# Mutating a nanobody against a molybdopterin synthase sulfur carrier subunit

The target is the molybdopterin synthase sulfur carrier subunit from Actinopolyspora.

Target sequence: MEPERNVPTSRPEHAGGAATDSPERAPSGGVRVLVRYFAGARAAAGTAEENVEVTPAEADSGVTVSDVLRQVLAAHDARLGRVVAACSFLVDGVAVRDESTPVSDGSEVDVLPPFAGG

Starting nanobody, numbered sequentially along the chain: QVQLQESGGGVVGPGGSLRLACAFSGRDSSTYDMAWFRQTPGEERDFVAAINSDGTSTSYGDFVEGRFTITRDNAKNTVNLQMNFLKPEDTADYYCAAQRKRPGGPADLYWGQGTQVTVSS

Structure prediction before any mutation:
């Protein structure tokens, strides 16, 4: 059972919670990321947030924002893709300067479209 | 570097008013679109209001219902949120944000530290 797979090492983020979700282990380095969508990105995604399992583009490399976005866009339609192309992003509250920014297991990625259309 | 500092939060009764301020420093604010968001514990951060870089376009979240007004003064590097007719559900931490599109990467984005607004009787 299940799932989910997880990360089975002793992690602080599971300290008070149940590891209900299963796992499978991820010895190959997948991570689980909470993606949160704001404003027009929320409308385009059809949800305010979702958990996403992300594997790196290259084996044994870390997961980056680019990897997270690739996974998200594969699970959604072209509407989200057009919105995301103009967005800014946060990883754990820290603004992303380029898509090679690393992302850790349990991280939060916020997707913020342009605030005003002008 | 860009820094955003909010002020003006506090405790007010239902139907009351507050005026939040966001001080922008480190760079010229006039090239940034500015926004306010809010967050209650255990919930996601919600869009409240935005104003474009020269102040000619504004937008508001649906829950605002005409009660809040965003303004900016680029000469003073400030953005304000006038909040009228406050309701208990407006209780939240309010965050100022600044965003500027840049070529070749994600848009620049900065957040403030937040200011608490509490509406209770």
């Amino acid at each position: 059972m299940e799932p989910e797979r997880n990360v089975p090492t002793s992690r602080p983020e599971h300290a008070g919670g149940a590891a209900t979700d299963s796992p499978e282990r991820a010895p190959s380095g997948g991570v689980r990321v909470l993606v949160r969508y704001f404003a027009g990105a929320r409308a385009a995604a059809g949800t305010a947030e979702e958990n996403v399992e992300v594997t790196p583009a290259e084996a044994d490399s870390g997961v980056t924002v680019s990897d997270v976005l690739r996974q998200v866009l594969a699970a959604h339609d072209a509407r989200l893709g057009r919105v995301v192309a103009a967005c800014s992003f946060l990883v754990d509250g820290v603004a992303v300067r380029d898509e090679s920014t690393p992302v850790s297991d349990g991280s939060e990625v916020d997707v913020l479209p342009p605030f005003a259309g002008g | 570097q860009v820094q955003l500092q909010e002020s003006g939060g506090g405790v007010v009764g239902p139907g009351g008013s507050l005026r939040l301020a966001c001080a922008f420093s480190g760079r010229d604010s006039s090239t940034y679109d500015m926004a306010w968001f809010r967050q209650t514990p255990g919930e996601e951060r919600d869009f409240v209001a935005a104003i474009n870089s020269d102040g000619t376009s504004t937008s508001y979240g649906d829950f605002v219902e005409g009660r809040f007004t965003i303004t900016r003064d680029n000469a003073k590097n400030t953005v304000n949120l006038q909040m009228n007719f406050l309701k208990p559900e407006d209780t939240a931490d309010y965050y100022c944000a600044a965003q500027r599109k840049r070529p070749g990467g994600p848009a620049d984005l900065y957040w403030g530290q937040g200011t608490q607004v509490t509406v209770s009787s």

All structures here are computed, and every verdict on binding comes from a predicted score, not a measurement.

## Round 1: P106V

Q: With the starting nanobody as the baseline, what does P106V in CDR3 do?

A: It is predicted to bind more weakly. The proline rests against target F89, R97, D98 and E99, whereas the valine variant cannot be placed reliably. Valine may fill this patch poorly or alter the loop's shape.

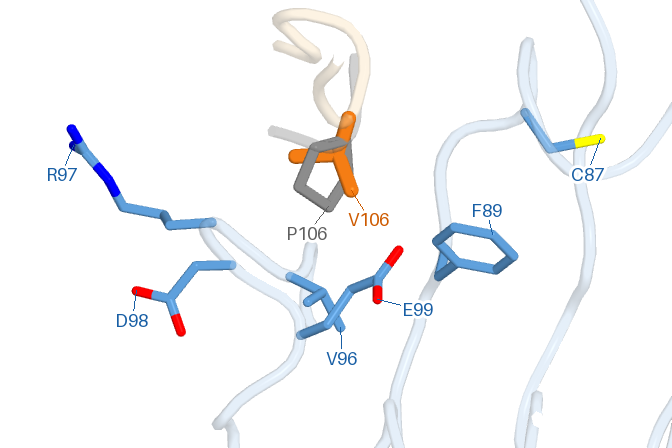
P106V (old side chain gray, new orange) with target F89, R97, D98 and E99 (blue). These views use one predicted model apiece and draw its polar contacts as dashes; the discussion ignores those that don't recur across predictions.

## Round 2: K101E

Q: How does the CDR3 charge reversal K101E fare?

A: The modelled interaction gets weaker. The lysine has no consistent target partner and the variant's position is uncertain, so contacts do not explain the loss.

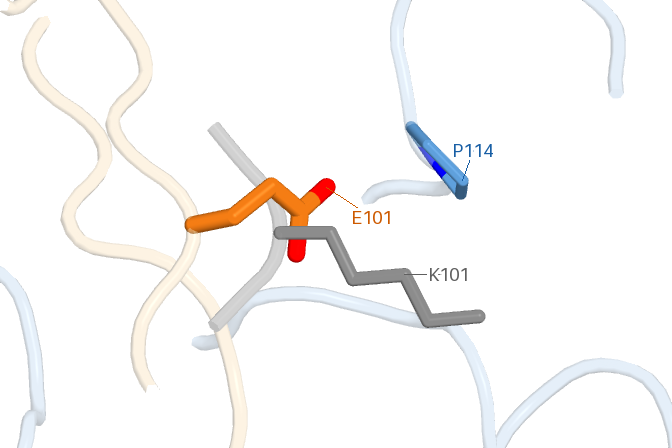
K101E with target P114.

## Round 3: Q99W

Q: What follows from Q99W in CDR3?

A: The variant is inferior by the score, with no dependable pose. The glutamine hydrogen-bonds to target S88 and the backbone of L112, P113 and F115, while lying against P114 and F115. Tryptophan probably cannot reproduce this network, which needs an amide's donor and acceptor.

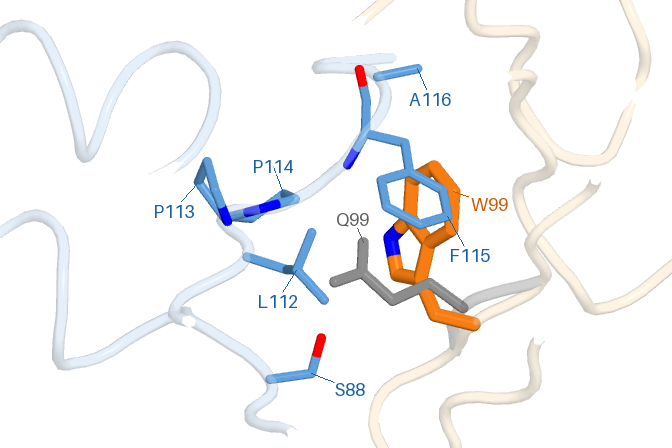
Q99W laid onto the earlier pose, with target S88 and L112 to A116.

## Round 4: D33I/R102G/Y110D

Q: What happens with D33I in CDR1 and R102G/Y110D in CDR3?

A: The nanobody is predicted to bind worse, and its placement is unclear. In the baseline, its D33 grazes target F115 and A116, its R102 hydrogen-bonds to the target R97 backbone, and its Y110 leans on that arginine. Glycine cannot supply R102's side-chain bond, but no mutation is isolated.

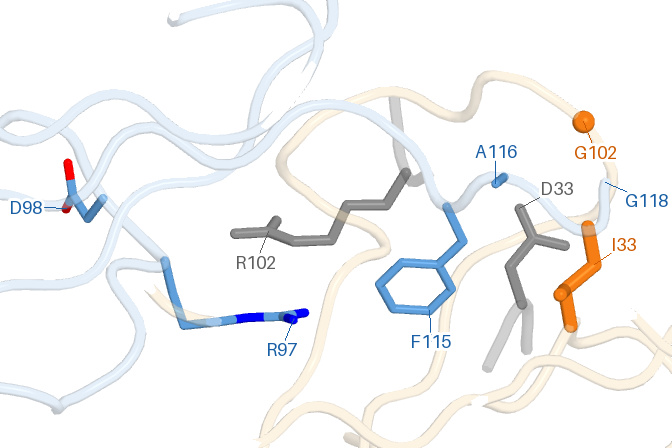
D33I and R102G with target R97, D98, F115 and A116.

## Round 5: D33K/Q99L/Y110Q

Q: And D33K/Q99L/Y110Q, across the same loops?

A: Predicted binding is weaker, without a trustworthy pose. Leucine cannot make binder Q99's side-chain hydrogen bonds, a plausible cause given round 3, though the other mutations may contribute.

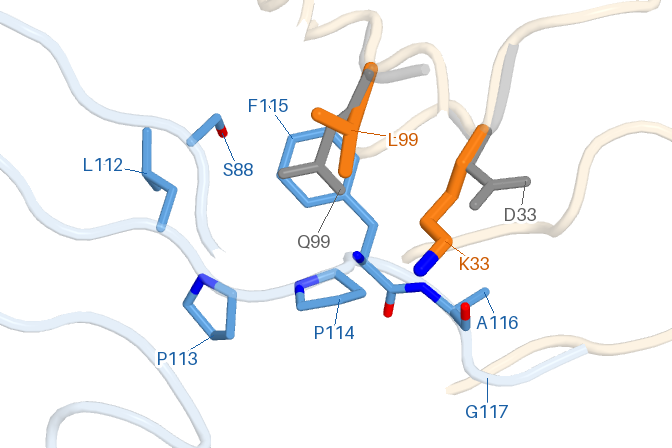
Q99L and D33K laid onto the earlier pose, with target S88 and L112 to G117.

## Round 6: N52H/S59I/R102H

Q: How does N52H/S59I in CDR2 perform alongside R102H?

A: It is inferior by the score. Binder N52 and S59 only brush target A116 and F115, respectively, and histidine may be too short for R102's bond to target R97. With no settled pose, these effects cannot be separated.

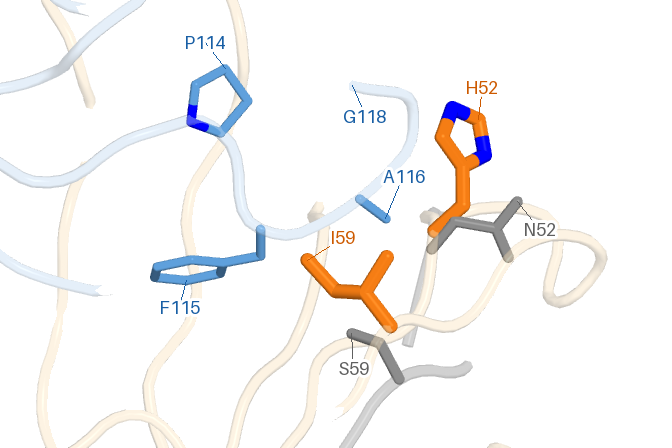
N52H and S59I with target P114, F115, A116 and G118.

## Round 7: A97T/P106I/L109R

Q: What comes of the CDR3 triple A97T/P106I/L109R?

A: The modelled interaction gets weaker and the pose is uncertain. Binder A97 and L109 both meet target F115, and L109 also covers target S88 and L90. A charge probably suits this largely nonpolar patch poorly, although threonine and isoleucine remain suspects too.

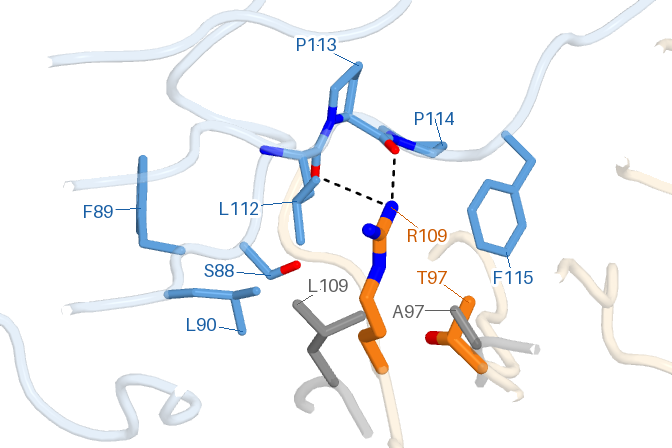
L109R and A97T with target S88, L90, L112 and F115.

## Round 8: Y110E

Q: What does Y110E in CDR3 do alone?

A: Predicted binding is about the same, and the baseline stays. The tyrosine lies against target R97. Glutamate could in principle pair with that arginine, but no reliable pose supports such a salt bridge.

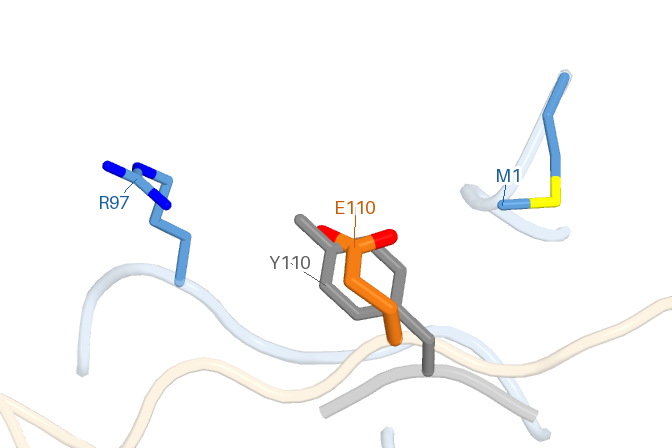
Y110E with target M1 and R97.

## Round 9: A97I

Q: What is the effect of A97I at the base of CDR3?

A: The variant is predicted to bind worse and has no clear pose. The alanine already touches target F115, so a branched side chain may take space the ring needs.

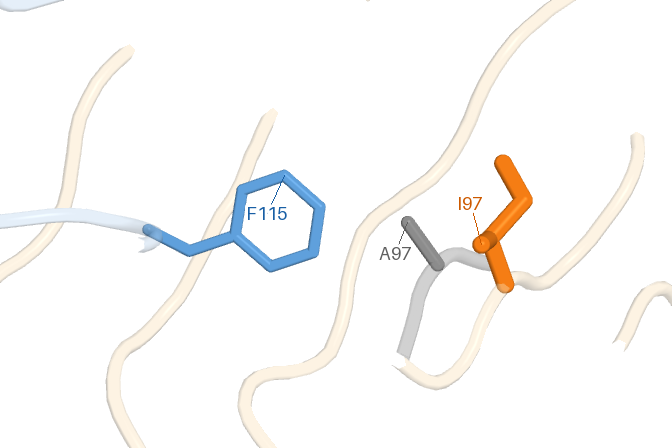
A97I with target F115.

## Round 10: A50V

Q: How about A50V in CDR2?

A: By the score it is inferior, with placement again in doubt. This alanine also borders target F115, and valine's extra methyl groups may spoil a close fit.

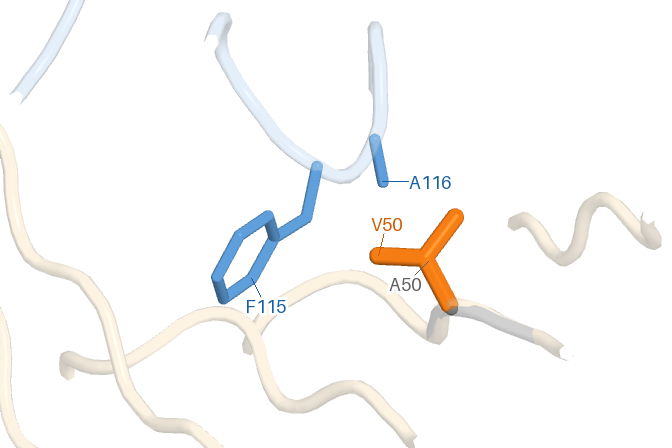
A50V laid onto the earlier pose, with target F115 and A116.

## Round 11: A35F/S59L/L109Q

Q: What results from A35F/S59L/L109Q, one mutation in each CDR?

A: It is predicted to bind more weakly, with no convincing pose. Binder A35 and L109 both contact target F115. Phenylalanine could crowd that ring and glutamine could weaken its nonpolar surroundings, but neither is tested alone.

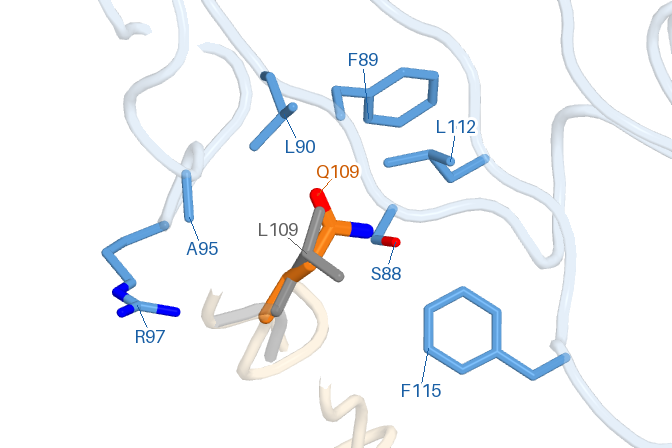
L109Q laid onto the earlier pose, with target S88, L90 and F115.

## Round 12: A50G/P106V/L109Q

Q: Where does A50G/P106V/L109Q land?

A: The modelled interaction gets weaker and the pose stays unresolved. Glycine removes the methyl group beside target F115, and glutamine replaces a leucine touching the same ring. P106V is already unfavorable alone, so this says little about the other two.

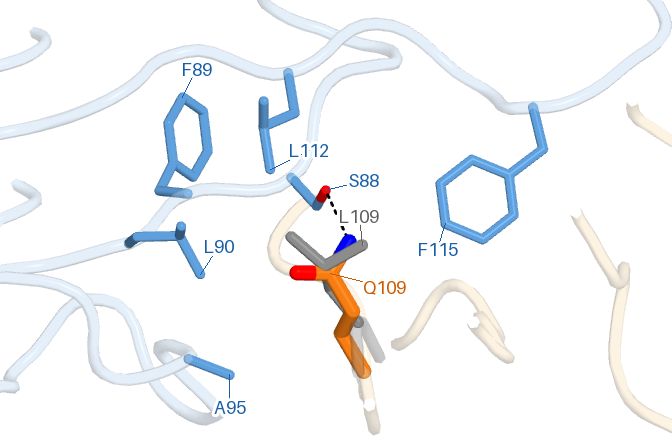
L109Q with target S88, L90, L112 and F115.

## Round 13: D33N/A98M/P106Y

Q: What does D33N in CDR1 do together with A98M/P106Y in CDR3?

A: The design is predicted to bind far more tightly and becomes the baseline. Binder N33 now rests on target F115 and hydrogen-bonds to its backbone, while binder M98, like the alanine, only skims it. Binder Y106 keeps proline's contacts with target F89 and E99, and trades R97 and D98 for L69, V84 and A85, a nonpolar patch that plausibly suits a ring.

The pose also shifts: binder R102 gains a salt bridge with target E99, and binder L109 leaves target S88. The credit belongs to the three mutations jointly.

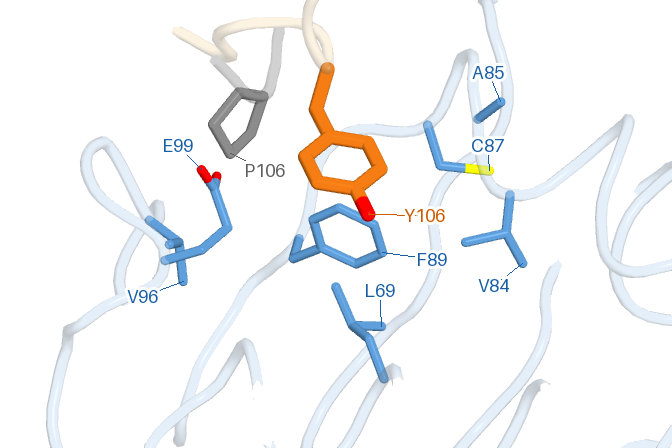
P106Y with target L69, V84, A85, F89 and E99.

## Round 14: S53K/K101E/G105R

Q: How does S53K in CDR2 fare with K101E/G105R in CDR3?

A: It is superior by the score, and all three carry forward. Binder E101 settles against target P114, where lysine only grazed A85 and A86. Binder K53 comes within light reach of target G118, and binder R105, like the glycine, just brushes target A85.

Binder N52 gains contact with target A116 and G118, including a hydrogen bond to the G118 backbone, while the R102 salt bridge disappears. A firmer hold on the target's tail may explain the gain. K101E is unfavorable alone in round 2, so either context changes its effect or its companions outweigh it.

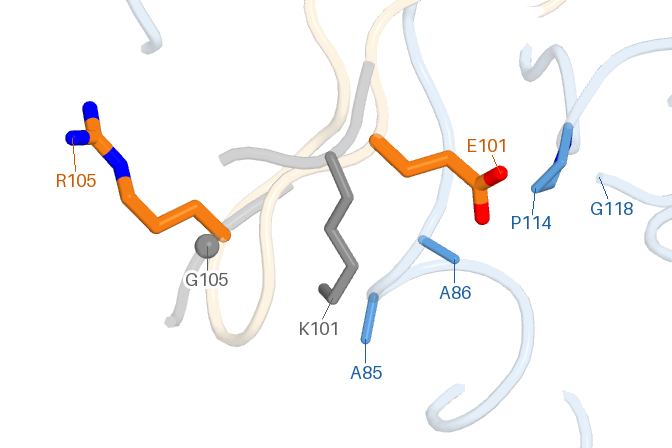
K101E and G105R with target A85, A86, P114 and G118.

## Round 15: N33S/K53T/L109M

Q: What happens under N33S/K53T/L109M, spanning all three CDRs?

A: The variant is predicted to bind far worse. Binder S33 keeps target F115 but loses G118, as does binder T53. Binder N52 and S57 lose their hydrogen bonds to the backbone of target G118 and A116. Binder M109 gains target S88 and L112 but gives up L90 and a backbone hydrogen bond to R97. A loosened tail is a likely contributor, though no single mutation can be blamed.

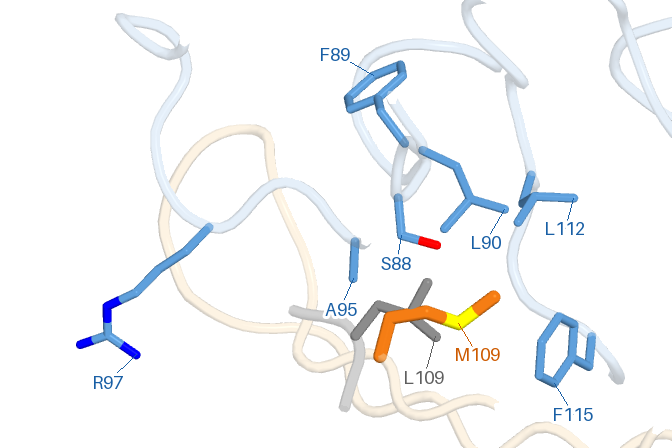
L109M with target S88, L90, A95, R97, L112 and F115.

## Round 16: S59L

Q: What does S59L in CDR2 do by itself?

A: The score is essentially unchanged, so the serine stays. Leucine sits more fully on target A116 and binder F37 picks up target F38, but binder N52 loses its packing on A116. These changes may cancel.

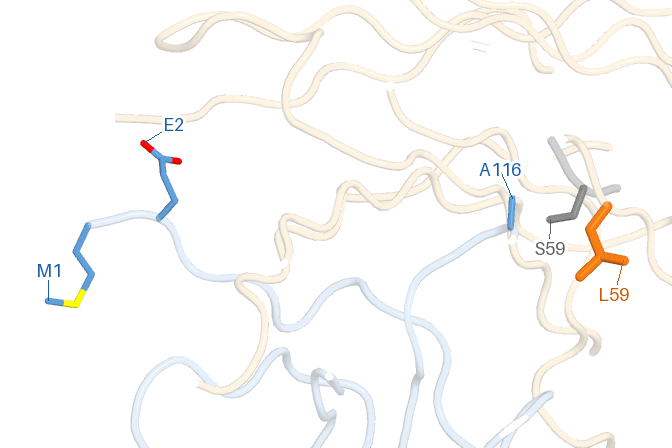
S59L with target M1, E2 and A116.

## Round 17: I51Q

Q: How does I51Q in CDR2 compare with the baseline?

A: The modelled interaction gets much stronger, and this becomes the baseline. Both side chains hardly reach target A116, so direct contact does not explain it. Framework F37 gains target F38 and L112, and binder E44 moves from near target E108 to near E49, another like charge. The effect may be indirect, through how the nanobody sits.

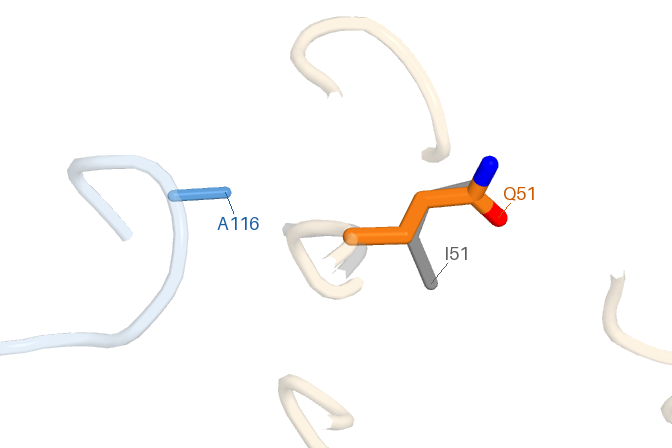
I51Q with target A116.

## Round 18: D108E

Q: What comes of lengthening a CDR3 acid with D108E?

A: Predicted binding holds about level, and the aspartate is kept. Its salt bridge with target R97 vanishes in the variant, as does binder N52's packing on target A116. That bridge therefore seems dispensable here.

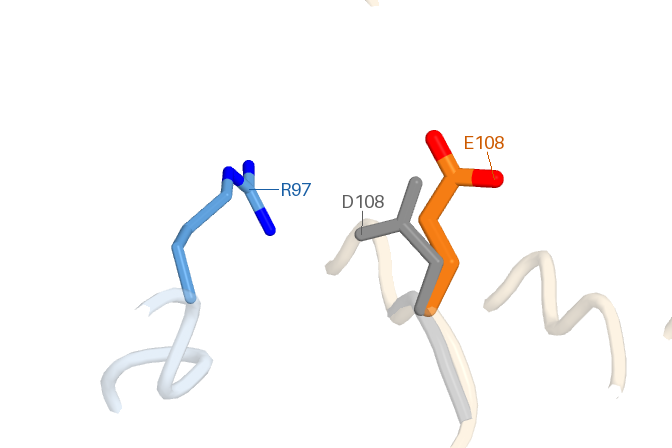
D108E with target R97.

## Round 19: M34Y/N52T/A97I

Q: What is the outcome of M34Y/N52T/A97I, one in each CDR?

A: It is far inferior by the score and cannot be placed reliably. Binder M34 only grazes target F115, but threonine may fall short of N52's bond to target G118, and A97I repeats the suspected crowding of round 9. Their shares are unknown.

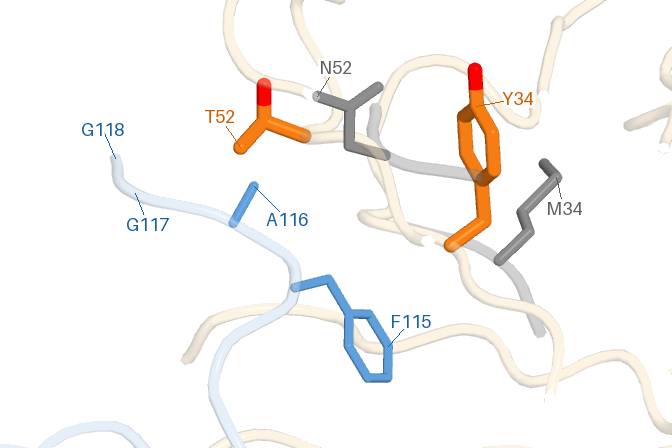
N52T and M34Y with target F115 to G118.

## The resulting design

The best design is the round 17 baseline, carrying D33N/I51Q/S53K/A98M/K101E/G105R/P106Y. It is predicted to bind far better than the start, with a confidently modelled interface.

Final sequence: QVQLQESGGGVVGPGGSLRLACAFSGRDSSTYNMAWFRQTPGEERDFVAAQNKDGTSTSYGDFVEGRFTITRDNAKNTVNLQMNFLKPEDTADYYCAMQRERPGRYADLYWGQGTQVTVSS

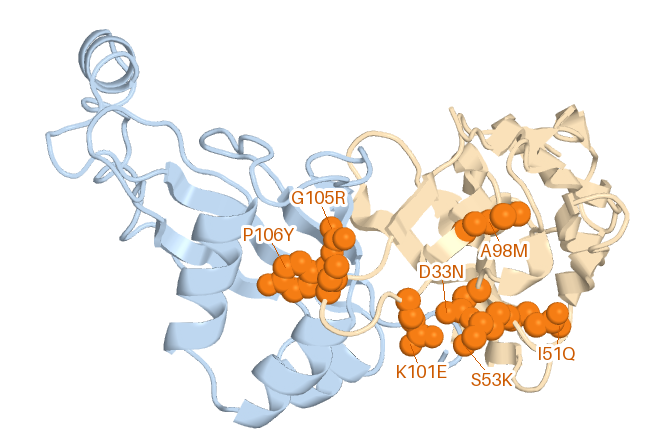
The final complex, with the target pale blue, the binder pale orange and mutated side chains as orange spheres.

## What this target wants

The predictions favor a close fit around target F115, with small alanines at binder 35, 50 and 97 and nonpolar F37 and L109 alongside. They favor glutamine at binder 99, bonding to target S88 and the tail's backbone, and polar N33, N52 and S57 along target F115 to G118.

In the best model, aromatic binder Y106 covers target L69, V84, A85 and F89, though its benefit is seen only in combination. Framework R45 pairs with target D110, and binder W111 covers target L90. Glutamine is favored over isoleucine at binder 51, despite little direct contact. Binder D108 and Y110 meet target R97, but each tolerates glutamate by the score.

The predictions argue against enlarging binder A50 or A97, replacing Q99 with a hydrophobic residue, or putting valine at 106. Combinations that replace L109 or N52 also score worse, so both are best retained.